# Designing a minibinder against HosA

The target is the transcriptional regulator HosA from Escherichia coli.

Target sequence: MALRNKAFHQLRQLFQQHTARWQHELPDLTKPQYAVMRAIADKPGIEQVALIEAAVSTKATLAEMLARMENRGLVRREHDAADKRRRFVWLTAEGEKVLAAAIPIGDSVDEEFLGRLSAEEQELFMQLVRKMMNT

Starting binder: MFEFQMILARALARALLEREKNGEFGEDDKEALDFLRFLAEDWFGSKKDGEKFLRDIYEEYNS

Co-folded model of the target and the binder:
């Protein structure tokens, strides 16, 4: 319990610092919106159910977020003609433009924190995170 | 990107839900739940949206 609580405290501070920097540099695009857009750009036409895991979201939260982004003209969706339950997601031209402008800024914010680690330390960090997840 | 924040949040949520399912949720788990609430609130940018996300996880787990 005591070690876990110290870890929670330190992680809270890290995430608060990153969020403050993000909000200062990218006030018009929330972290979850950015994460979803990056995942779509990585695999244009990704199936919506696959986006849940790729964007680390939930079914209901993702569906609501995609609907809002679609209404803003950032994404478009199509369903499979053969199985209308299957939906696929693309960025629109405007969505691509918004993301392209955001990427160098988001990378710079991330680099303020991850850049304090060597490449070897970053690899070790991710290995340890995966090990702790044990799933 | 700092997506590992939400990887941690989902893992913690599943662990706490499993403990509740098994009748094991107690006072020691309240600090972990508070941390989970922080992770979601911080990521989504408001208490309301963070709580909605956690409710969605809870409903999916119990459905």
């Amino acid at each position: 319990m005591a070690l876990r609580n110290k870890a929670f405290h330190q992680l809270r501070q890290l995430f608060q610092q990153h969020t403050a920097r993000w909000q200062h540099e990218l006030p018009d695009l929330t972290k979850p919106q950015y994460a979803v857009m990056r995942a779509i750009a990585d695999k244009p036409g990704i199936e919506q159910v696959a986006l849940i895991e790729a964007a680390v979201s939930t079914k209901a939260t993702l569906a609501e977020m995609l609907a809002r982004m679609e209404n803003r003209g950032l994404v478009r969706r199509e369903h499979d003609a053969a199985d209308k339950r299957r939906r696929f997601v693309w960025l629109t031209a405007e969505g691509e433009k918004v993301l392209a402008a955001a990427i160098p800024i988001g990378d710079s914010v991330d680099e303020e924190f991850l850049g304090r680690l060597s490449a070897e330390e970053q690899e070790l960090f991710m290995q340890l995170v995966r090990k702790m997840m044990n799933t | 990107m700092f997506e590992f924040q939400m990887i941690l949040a989902r893992a913690l949520a599943r662990a706490l839900l499993e403990r509740e399912k098994n009748g094991e949720f107690g006072e020691d788990d309240k600090e972990a739940l508070d941390f989970l609430r922080f992770l979601a609130e911080d990521w989504f940018g408001s208490k309301k949206d963070g709580e909605k996300f956690l409710r969605d996880i809870y409903e999916e787990y119990n459905s």

All structures and binding effects here are computed rather than measured, so they may be mistaken.

## Around target V56 and P32

Problem 1. Binder K30 has no lasting target contact, while binder F53 rests against target S57, T58 and T61. How do K30R and F53Y together change predicted affinity?

Solution. They probably lower it sharply, so the starting binder remains the working design. No reliable bound arrangement emerges, and this trial cannot separate the two mutations.

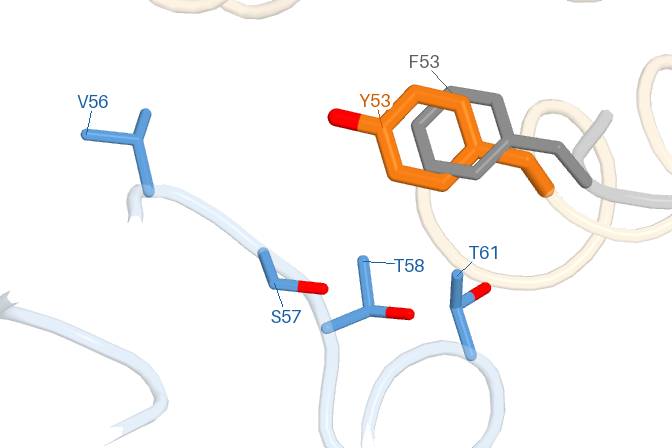
F53Y beside target V56, S57, T58 and T61, with the old side chain gray, the new one orange and target residues blue. Here and below, any dashes link polar atoms that lie close in one sampled model; some don't hold up in repeat predictions, and the text doesn't count them.

Problem 2. M6, in binder helix 1, leans on target V56. What impact does M6A have on binding strength?

Solution. Predicted strength increases, and M6A is kept. Alanine still reaches target V56, as binder E3 now does. A smaller side chain may let the helix settle more comfortably.

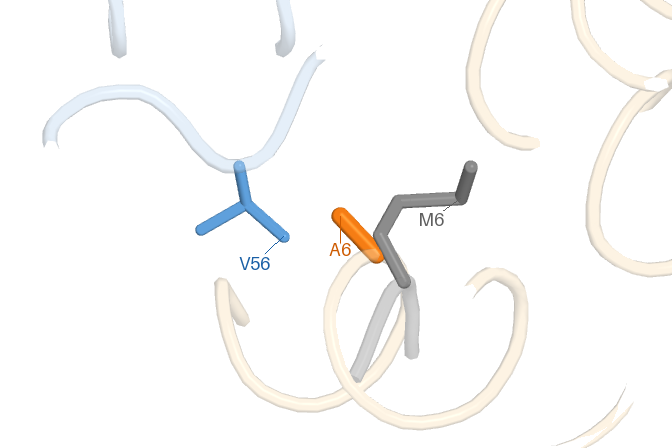
M6A beside target V56.

Problem 3. F44, in binder helix 2, touches target P32 and T61. With F44H, would the binder hold on more firmly?

Solution. No, its predicted hold is about the same, and F44 stays. Histidine only grazes target T30, P32 and T61, suggesting that the phenylalanine's packing is not essential.

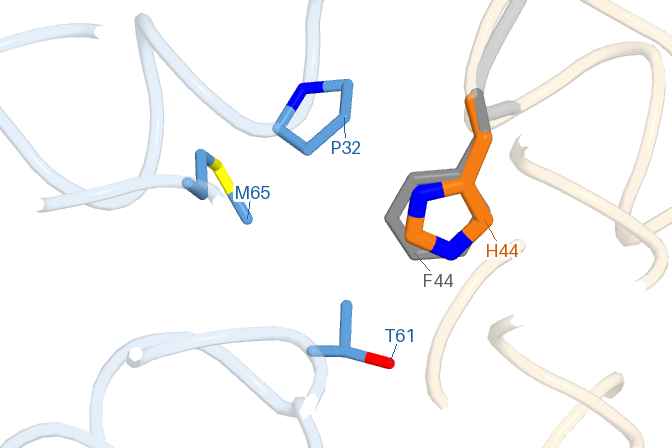
F44H among target P32, T61 and M65.

Problem 4. Binder W43, also in helix 2, covers target K31 and P32. Does binding survive W43Y intact?

Solution. Yes, it is predicted to be about unchanged; the working design retains W43. Tyrosine meets the same two residues, so a smaller aromatic side chain seems sufficient.

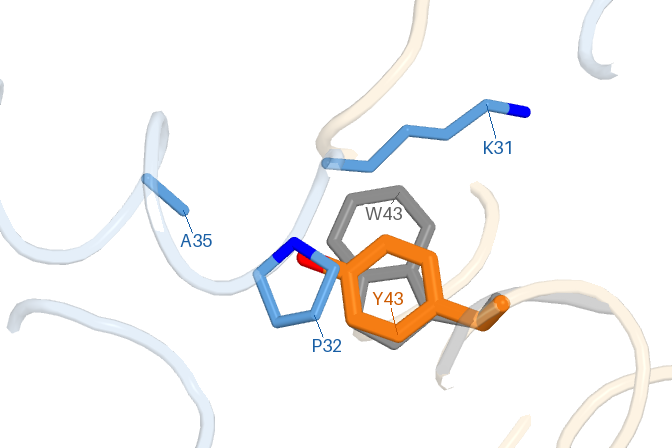
W43Y near target K31, P32 and A35.

## Around target M133, Q23 and T61

Problem 5. Binder I7 lies against target V56 and M133, while G45, in a binder loop, has no stable partner. How do I7Y and G45N change affinity?

Solution. They are predicted to raise it slightly, and both are kept. Binder Y7 retains target V56 but loses M133, while binder N45 hydrogen-bonds to target Q23. That bond may help, but neither mutation is tested alone.

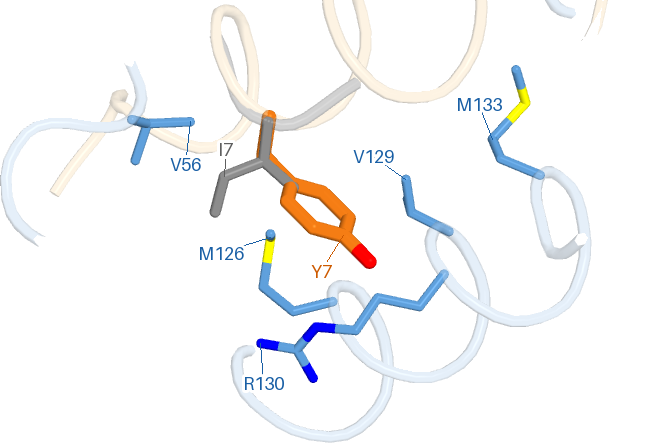
I7Y with target V56, M126, V129, R130 and M133.

Problem 6. In this updated working design, binder F44 still contacts target P32 and T61. What is the impact of F44H now?

Solution. Computed binding strength is essentially unaffected, so F44 remains. Histidine hydrogen-bonds to the target V56 backbone and touches target S57. Losses elsewhere, including hydrogen bonds from binder R10 and E31, may offset that gain.

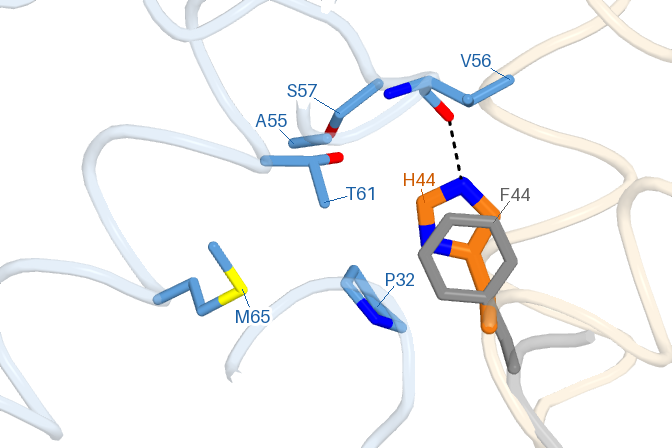
F44H with target P32, V56, S57 and T61.

Problem 7. F53, in binder helix 3, sits against target S57, T58 and T61. Would F53Y alone give a firmer hold?

Solution. Yes, slightly firmer in the prediction, and it joins the working design. Tyrosine preserves the packing and adds a hydrogen bond to the target V56 backbone, a plausible benefit of its hydroxyl. This casts suspicion on K30R in the first trial, although the surrounding design has also changed.

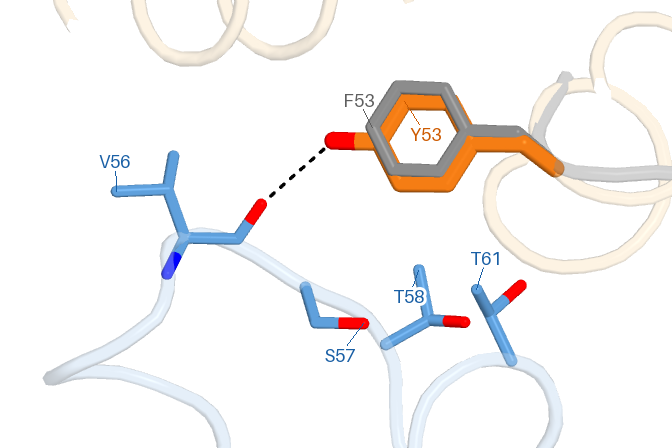
F53Y against target V56, S57, T58 and T61.

Problem 8. Binder D56 hydrogen-bonds to target T58 and T61, including the T61 backbone. Does binding survive D56S intact?

Solution. Yes, modelled binding is much the same, and D56 stays. Serine loses the backbone bond but still bonds to both threonines, suggesting that polarity matters more here than charge.

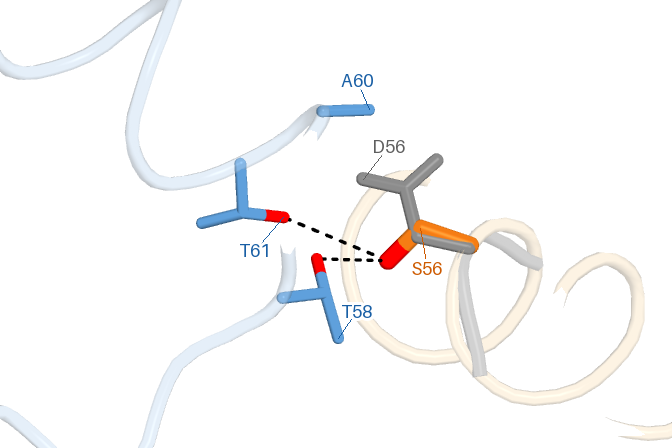
D56S near target T58, A60 and T61.

## Binder positions 43 and 6

Problem 9. The rings of binder W43 rest on target K31 and P32. How does W43L change affinity?

Solution. It lowers predicted affinity and is discarded. Leucine scarcely reaches either residue. Since tyrosine is tolerated, this patch appears to need a broad aromatic face rather than just a hydrophobic group.

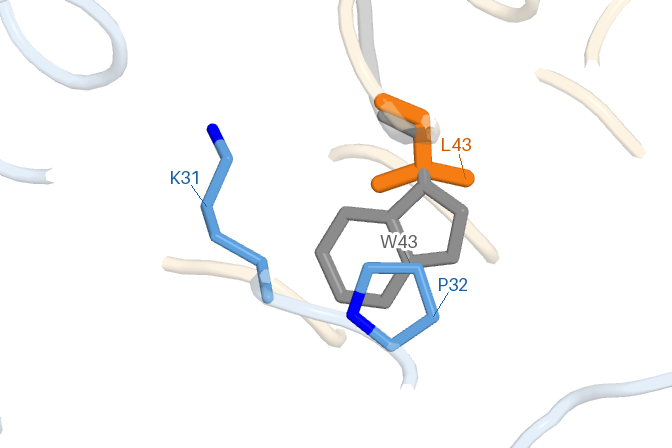
W43L beside target K31 and P32.

Problem 10. Binder A6 touches target V56. What does A6F do to binding strength?

Solution. Predicted strength falls steeply, so A6 stays. Phenylalanine contacts target V56 and S57, while binder M1 leaves target W22, K31 and Y34 for L114, F125 and M126. The bulky ring may displace the start of helix 1, though M1 also moves in trials with little effect.

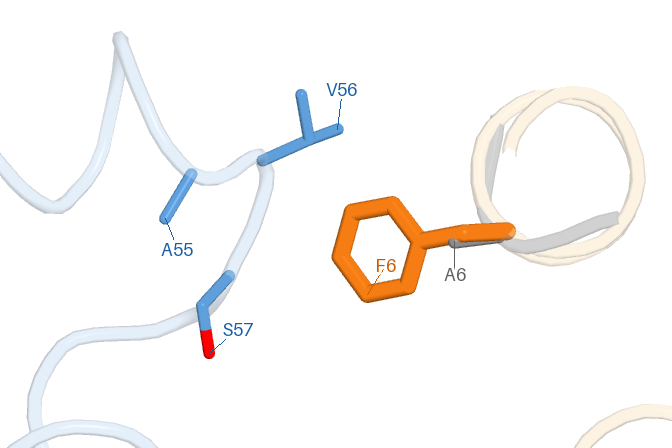
A6F beside target A55, V56 and S57.

Problem 11. Binder R14, in helix 1, makes no persistent contact, and binder W43 meets target K31 and P32. With R14K and W43Y, would the binder hold on more firmly?

Solution. No, it is expected to hold about as firmly as before, and neither is adopted. Lysine also finds no steady partner, while tyrosine again preserves the aromatic contacts, which probably explains the tolerance.

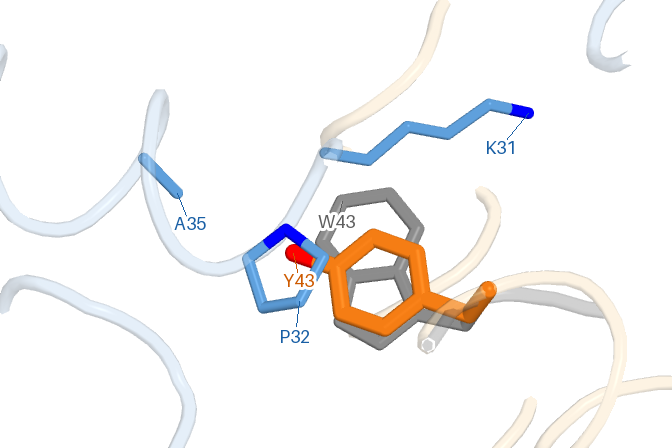
W43Y with target K31, P32 and A35.

Problem 12. Binder A6 abuts target V56, and binder W43 lies over target K31 and P32. Does binding survive A6M with W43Y intact?

Solution. No, predicted binding weakens, and both are dropped. Each new residue keeps its position's partners, so those contacts do not explain the loss. Methionine's bulk is the likelier cause, given that W43Y alone is neutral and M6A helps in earlier designs.

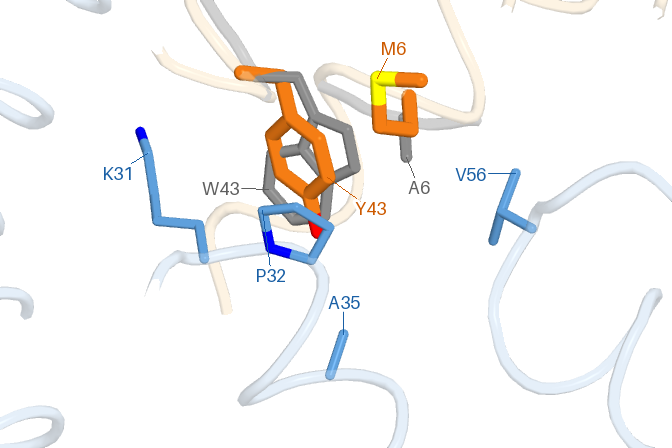
W43Y and A6M with target K31, P32, A35 and V56.

## Along target V56 to K59

Problem 13. E60, in binder helix 3, touches target T58 and hydrogen-bonds to the target K59 backbone. How does E60R change affinity?

Solution. Predicted affinity hardly moves, and E60 stays. Arginine gives up those contacts and only brushes target I52 and S57, suggesting that this position contributes little.

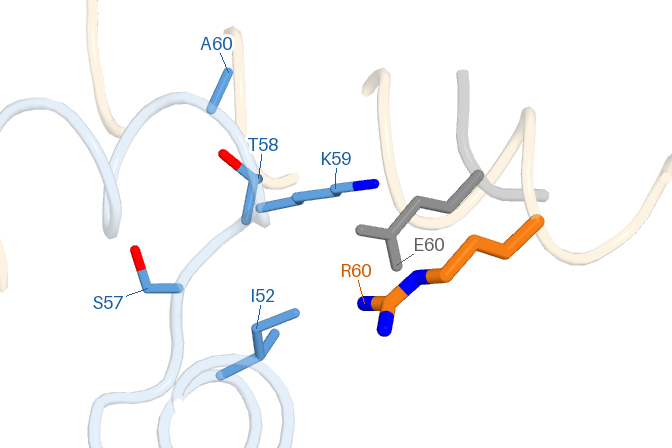
E60R near target I52, S57, T58 and K59.

Problem 14. In the working design, binder Y7 now contacts both target V56 and M133. What impact does Y7L have on binding strength?

Solution. Computed strength increases slightly, and Y7L is kept. The partners are unchanged, so the contacts offer no clear explanation; leucine may simply fit these nonpolar side chains better.

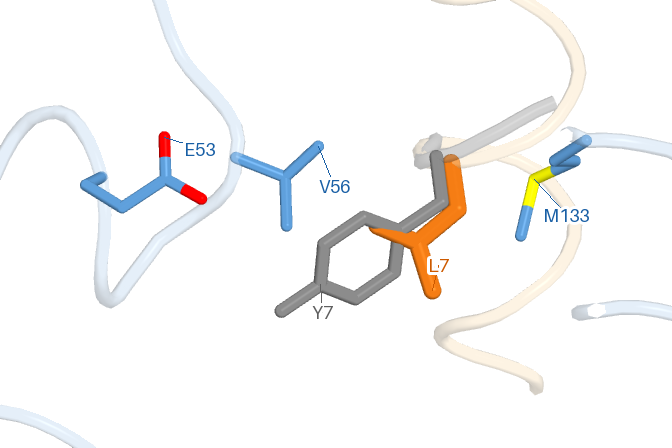
Y7L with target E53, V56 and M133.

## The whole interface

The best design carries M6A, I7L, G45N and F53Y. It is predicted to bind far better than the starting binder, with a confidently modelled interface.

Final binder: MFEFQALLARALARALLEREKNGEFGEDDKEALDFLRFLAEDWFNSKKDGEKYLRDIYEEYNS

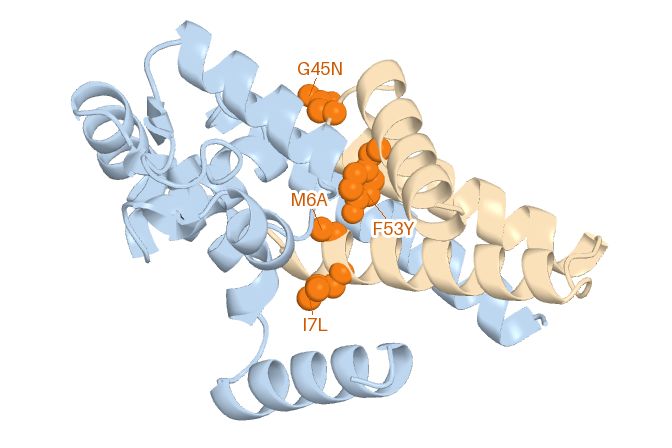
The final complex, with the target pale blue, the binder pale orange and side chains that differ from the start shown as orange spheres.

Against target V56, the predictions favor a small residue at binder position 6; avoid methionine and especially phenylalanine. At binder position 7, which also meets target M133, leucine slightly outperforms tyrosine.

They favor tryptophan or tyrosine over leucine at binder position 43, facing target K31 and P32. Tyrosine at binder position 53 combines packing with a backbone hydrogen bond. Binder N45 may help through target Q23, while K30R deserves caution. Binder positions 44, 56 and 60 tolerate the mutations tried.

Binder F2, F4, F35, F38 and L39 form a modelled hydrophobic core around target F8, L11, F15, F113 and F125. No trial alters them, but their contacts suggest keeping them large and nonpolar.